Designing a helical minibinder for a DUF4375 protein

An arginine stands out from a helix of the target, a DUF4375 domain-containing protein from Eubacteriales, and meets two aspartates on an 81-residue minibinder. The structures and outcomes described here are a model's predictions, plausible but never measured.

Target sequence: MKVKSIIKKGIEVSNDDFYLIEPELFLELNNVKDKPDFVTVFIELSSWKGTSLRSGVWTYYEATHKDQVEAVIKYLQKYSLGEEICRMYSLGNHDYCDEKYQDVFEYPKEWIKESEIIDKWIFENEENIIAYMQEIVRKNRVYFEQLFQD

Starting binder: GIEEEVEEIEERIEEAKEEIEEMKEEYEDLEARADDEDVSEDERKGILKEMYDIIFDISPQLRKLSRLQEKLEELEEELEE

The predicted pose of the binder on its target:
Amino acid sequence: MKVKSIIKKGIEVSNDDFYLIEPELFLELNNVKDKPDFVTVFIELSSWKGTSLRSGVWTYYEATHKDQVEAVIKYLQKYSLGEEICRMYSLGNHDYCDEKYQDVFEYPKEWIKESEIIDKWIFENEENIIAYMQEIVRKNRVYFEQLFQD
Amino acid sequence: GIEEEVEEIEERIEEAKEEIEEMKEEYEDLEARADDEDVSEDERKGILKEMYDIIFDISPQLRKLSRLQEKLEELEEELEE
């Protein structure tokens, strides 16, 4: 099912049906030039959650520049709805991208324990993450409708 | 030396491209199956879930590939000095 078709019918998909639109939304938003911060946050939360469920959240952090992680944290700190997400996302805020760690097969034990805590939380709280992501879309409805227009 | 680093980075780039290509092929196969009218609604939902999962296998690899390509360009510029 095409994201444009689902967005046009109703931008408010149920949390249980979010998986029908999230992949295409993720892919389309990645192509946006000069992304607003709420688009960036949507993309990064989607990747954080999705990577956690597939290969473990440490894979997300090693693939994501620290400056980007810190920008997401700054956004999440502005809004109380994202407080718990911000706390868990921030727990992995280390320089995983540093070449010295990517050239060895081990990260510090503390980082691995933190990643396991985050992975468990994401698994148990996926619905809350989806609800937050859908709230980003609702608050910025005009932007998303115009982006997928035509 | 730098020449050895370039060779190592080129090898990692090629390995990443091969993995990404395999995952893209799997995604395309699933997409074709999901469009099959003989597939039940329950089976289609399962296929869409698999496609969703593959997107998040591909995404971090694409980011790593981009970083490897940037590193290669830096090393090649050092060799030209």

That arginine is target R54, and its partners are binder D53 and D57. The binder's second helix also lays I55 and F56 against target F26, and pairs R63, K64 and K71 with target E44, E62 and E99. Mutations always refer to the binder, and each candidate is compared with the parent, the best design so far.

1. Q: What does M23A do in the first helix? A: The modelled interface improves, and the mutation is kept. Neither side chain has a lasting contact with the target, so the cause is unclear. Elsewhere, binder S59 gains a hydrogen bond to target S47, while binder Y52 and D53 lose theirs to target E22 and R54.

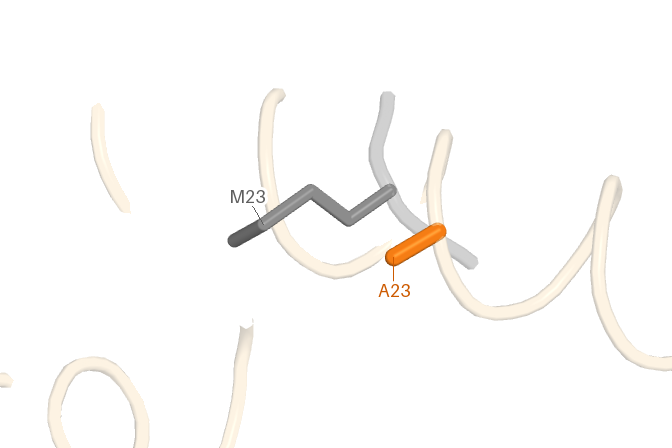
M23A, with the old side chain gray and the new one orange; target residues, blue in other close-ups, are too distant to appear. The close-ups each come from a single predicted structure, whose polar contacts are dashed; the discussion ignores those that don't recur across predictions.

2. Q: How does I54D fare in the second helix? A: It is predicted to impair binding severely and is dropped. Binder I54 has no steady target partner in this parent, yet with aspartate there the binder cannot be reliably placed. No lost contact explains this.

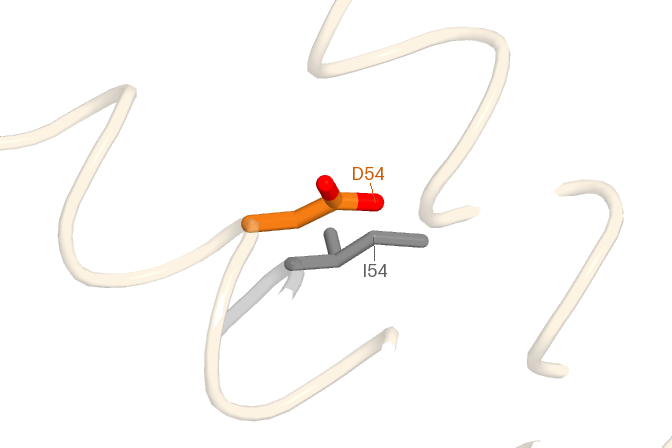
I54D, with no target residue near enough to draw.

3. Q: What follows from F56K? A: The modelled interface deteriorates sharply, leaving no dependable pose, and the parent stays. Binder F56 rests against target F26, S46, S47 and G50. Lysine, with no other change, probably cannot replace the packing of that ring.

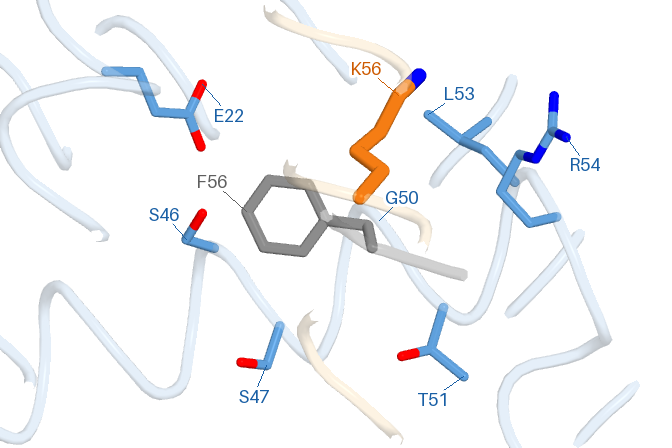
F56K beside target E22, S46, S47 and G50.

4. Q: What about R12A+Y52D+D53E? A: This candidate is predicted to bind far worse and is discarded, with no convincing bound arrangement. In the parent, binder R12 and D53 form salt bridges with target D103 and R54. Binder Y52 lies against target Y19, E22 and P23 and hydrogen-bonds to target K49. An aspartate near target E22 may be repelled, but the three effects cannot be separated.

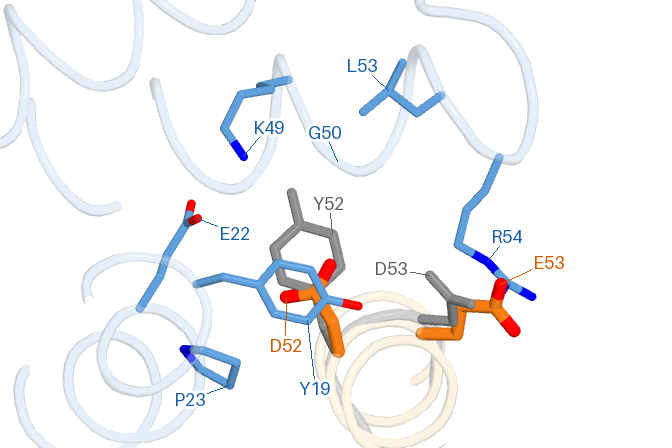
Y52D and D53E near target Y19, E22, P23, K49 and R54.

5. Q: How does E8R+I47A+F56K+P60I compare? A: It is computed to be favorable and becomes the parent, in a shifted pose. Where binder P60 touched only target T59, I60 reaches target S47, T51, T59 and Y60. Binder K56 still lies against target F26 and adds a salt bridge to target E22 and a hydrogen bond to target S46, despite the like charge of target K49 nearby. Binder R8 bonds to the backbone of target D103, and position 47 remains out of contact. Since F56K alone is unfavorable, its companions apparently accommodate it, perhaps through the broader packing of isoleucine.

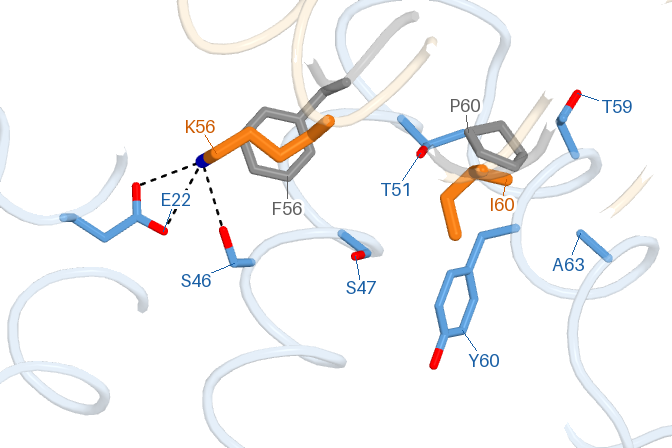
F56K and P60I with target E22, S46, S47, T51, T59 and Y60.

6. Q: What is the effect of I54E+D57E+R67K? A: Predicted binding is essentially unchanged, so the parent stays. Binder E54 adds a salt bridge to target R54, and E57 preserves the hydrogen bond to target S55. Binder K67 loses the arginine's contact with target C97 but bonds to the backbone of target E62. Gains and losses may cancel.

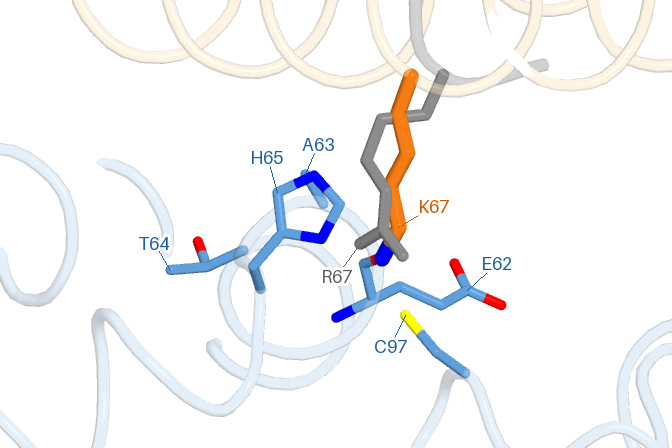
R67K beside target E62, A63, H65 and C97.

7. Q: What happens with R12Y+L48A+K49P+K56E? A: The set is computed to be strongly unfavorable, yields no trustworthy pose and is dropped. Binder K56 had paired with target E22, binder R12 with target E62, and binder K49 had touched target Y19. Reversing the charge at 56 could cause repulsion, and proline could distort the second helix, though neither is tested alone.

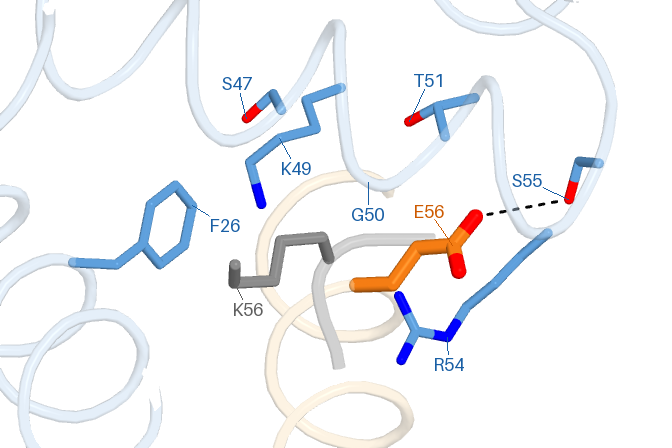
K56E among target F26, S47, K49 and G50.

8. Q: Where does E5K+I9L+D53N lead? A: It is predicted to improve binding, and all three mutations carry forward. Binder K5 turns a like-charge encounter with target D103 into a salt bridge. Binder N53 gives up the aspartate's bridge to target K49 but also removes a negative charge near target E126. Position 9 still only grazes target F105. Relief of repulsion is a plausible common thread.

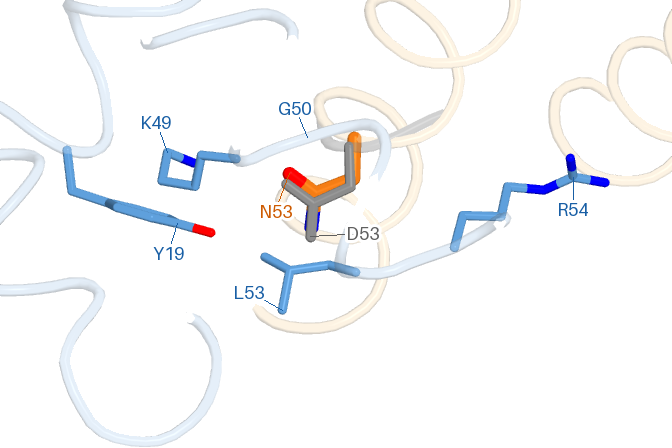
D53N with target Y19, K49, G50, L53 and R54.

9. Q: What does K56R change? A: The candidate is predicted to bind worse, so lysine stays. Arginine makes the same contacts, including the salt bridge to target E22 and the hydrogen bond to target S46, so these do not explain the result. Binder N53 loses touch with target G50, possibly reflecting a poorer fit around the bulkier group.

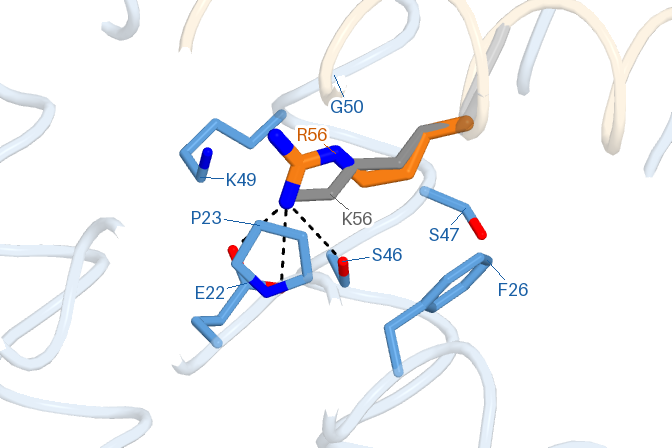
K56R beside target E22, P23, F26 and S46.

10. Q: How does V6I+E22D+E41D+Y52G fare? A: The modelled interface improves, making this the new parent. Glycine at 52 gives up most of the tyrosine's contact with target P23, and the other three new residues have no steady partners. Meanwhile binder K49 settles against target L20, binder E50 pairs with target R54, and binder N53 hydrogen-bonds to target Y19. Removing the ring may let these neighbors sit better, but no single mutation can be credited.

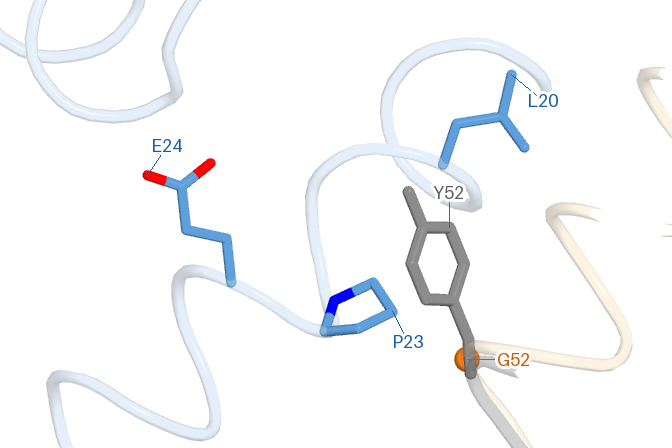
Y52G near target L20, P23 and E24.

11. Q: What does I54D do in this parent? A: The modelled interface holds level, and the mutation is not kept. Binder D54 replaces packing against target R54 with a salt bridge. Binder E19 also pairs with that arginine, while binder E50 lets go and N53 loses two hydrogen bonds. The contrast with candidate 2 shows how much a mutation depends on its surroundings.

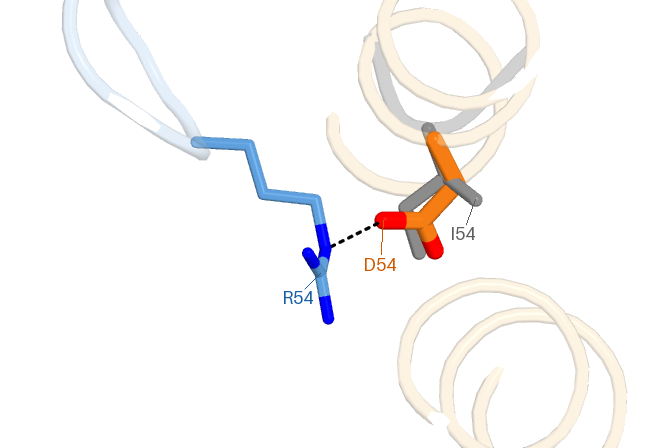
I54D beside target R54.

12. Q: What comes of I2L+E15D+E74A? A: It is computed to be neutral, and the parent stays. None of these positions holds a steady target contact before or after, which probably explains their tolerance.

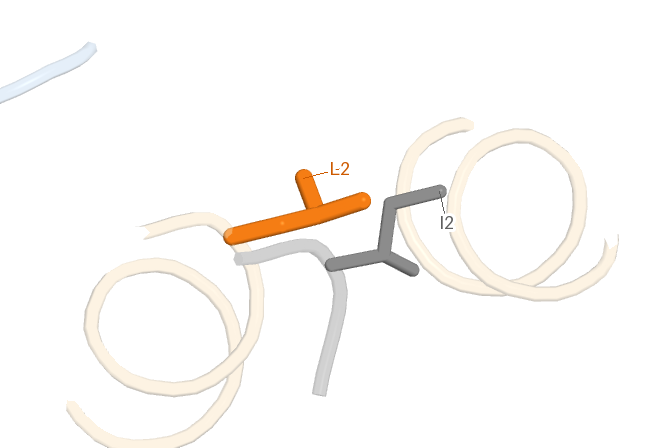
I2L, with no target residue within drawing distance.

13. Q: And Q61L? A: Predicted binding hardly moves, so glutamine remains. Binder Q61 hydrogen-bonds to target S55, whereas leucine only brushes target S55 and T59. That bond appears dispensable.

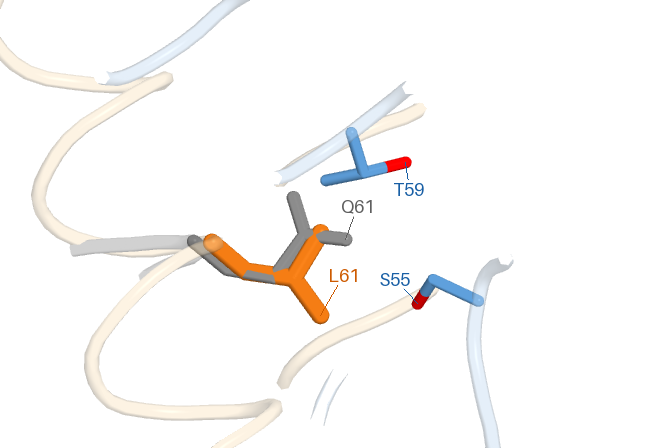
Q61L near target S55 and T59.

14. Q: How does R12Y+L48I+R67M compare? A: It is predicted to bind about as well and is not adopted. Binder Y12 stays against target F105 but loses the salt bridge to target E62. Binder M67 retains target A63 while losing target H65 and C97. Closer packing of binder I48 against target L20 may partly compensate.

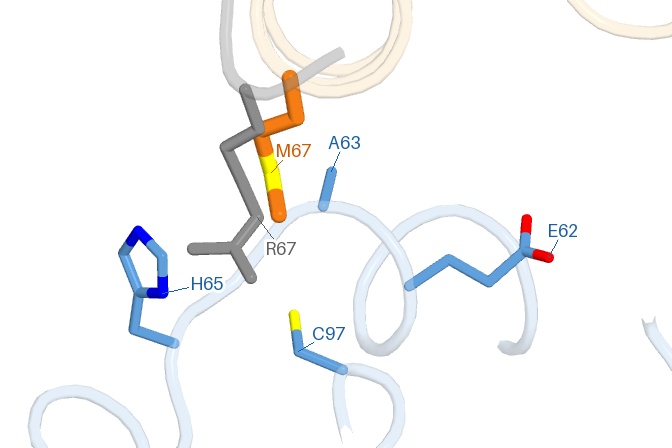
R67M with target E62, A63, H65 and C97.

15. Q: What follows from K5D+E50D+R67A? A: The modelled interface is about as good as before, and the parent stays. Binder D5 puts a like charge near target D103, binder D50 loses the bridge to target R54, and binder A67 gives up target A63, H65 and C97. These apparent losses cost little, suggesting that the contacts are secondary.

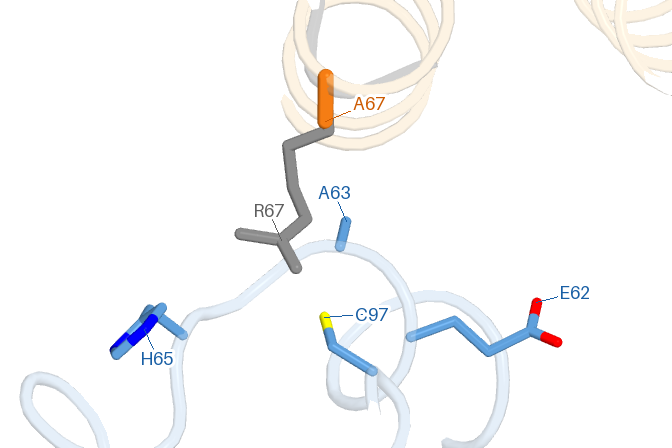
R67A near target E62, A63, H65 and C97.

16. Q: What is the effect of E26I+D57L+R63E+R67F? A: It is predicted to impair binding and is dropped. Binder I26 loses a salt bridge to target R54, and binder L57 a hydrogen bond to target S55. Binder E63 loses the arginine's bridge to target E44 and its bond to target T64. Binder F67 lies against target H65 and Q102. The combined loss of polar pairings probably outweighs that packing.

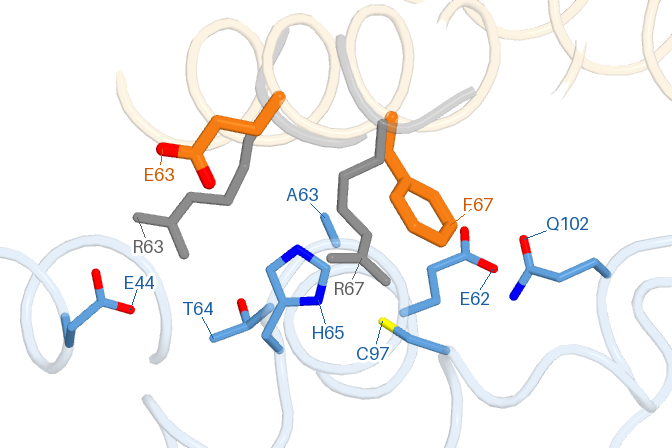
R67F and R63E with target E44, A63, T64, H65 and Q102.

17. Q: What about L48S+D57A+R63Q? A: The modelled interface deteriorates, so the parent is retained. Binder A57 cannot make the side-chain bond to target S55. Binder Q63 trades target E44 and T64 for a bond to the backbone of target A63, while position 48 still only skims target L20. As in candidate 16, positions 57 and 63 change together, so either or both could be responsible.

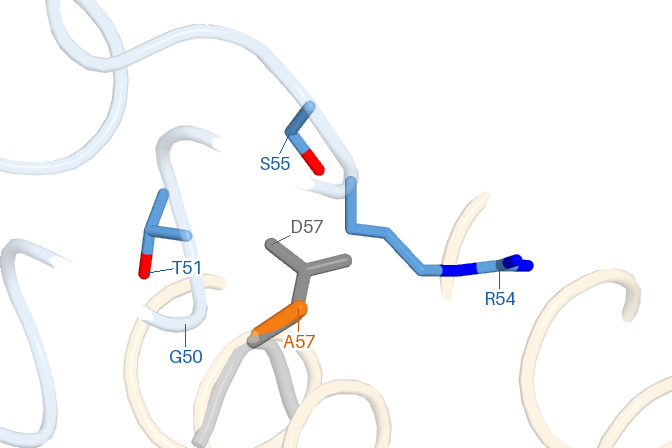
D57A beside target G50, T51, R54 and S55.

18. Q: Where does K45A+R63K+K64A+R67K lead? A: The combination is computed to be unfavorable and is set aside. The alanines at 45 and 64 remove salt bridges to target D16 and E62. Binder K63 keeps its charge yet no longer engages target E44 or T64, hinting that arginine's reach and shape matter. Binder K67 bonds only to the backbone of target E62, and binder R12 and K71 lose their bridges too.

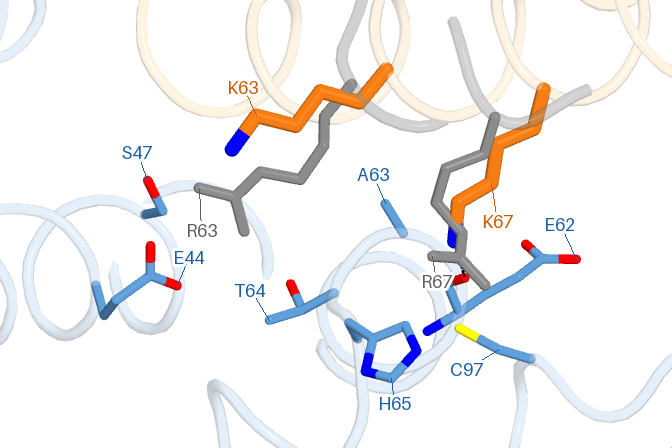
R67K and R63K among target E44, E62, A63, T64 and H65.

19. Q: What happens with N53Y+R63I+K64Q+R67Q? A: This candidate is predicted to bind much worse and is rejected. The pose shifts. Binder Y53 rests on target Y19 without the asparagine's hydrogen bonds to target Y19 and K49. Binder I63 and Q64 meet target F26 and T51, abandoning the bridges to target E44 and E62, and binder Q67 scarcely reaches target A63. Losing so many polar anchors probably lets the helix slip.

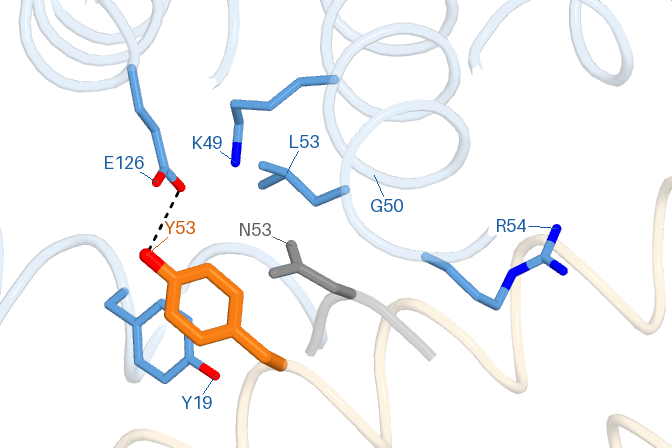
N53Y with target Y19, K49, L53, R54 and E126.

The best design is candidate 10, which also carries the mutations of candidates 1, 5 and 8. It is predicted to bind far better than the start, with a confidently modelled interface.

Final binder: GIEEKIERLEERIEEAKEEIEDAKEEYEDLEARADDEDVSDDERKGALKEMGNIIKDISIQLRKLSRLQEKLEELEEELEE

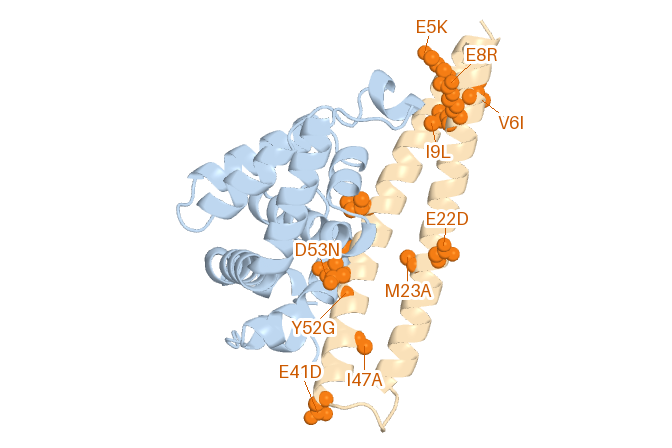
The final complex, with the target pale blue, the binder pale orange and side chains that differ from the start as orange spheres.

The predictions favor a helix with snug central packing and charged partners on either side. At the center, binder I55 covers target F26 and L27, and binder I60 fits against target S47, T51, T59 and Y60. Lysine at 56 pairs with target E22 and is preferred to arginine, but it is favored only in designs that also carry I60 and its companion mutations. The best design has a neutral hydrogen-bonding asparagine at 53 and a glycine at 52, although neither is tested alone.

Around this center, the predictions favor an acid at 57 beside target R54 and S55, arginine at 63 for target E44 and T64, and lysines at 45 and 64 for target D16 and E62. Every candidate that replaces binder R63 is predicted to bind worse, always alongside other mutations. Binder positions 61 and 67 are more forgiving. The changes to avoid are removing several polar anchors at once and, more tentatively, placing acids at 52 or 56 near target E22 or a proline at binder position 49.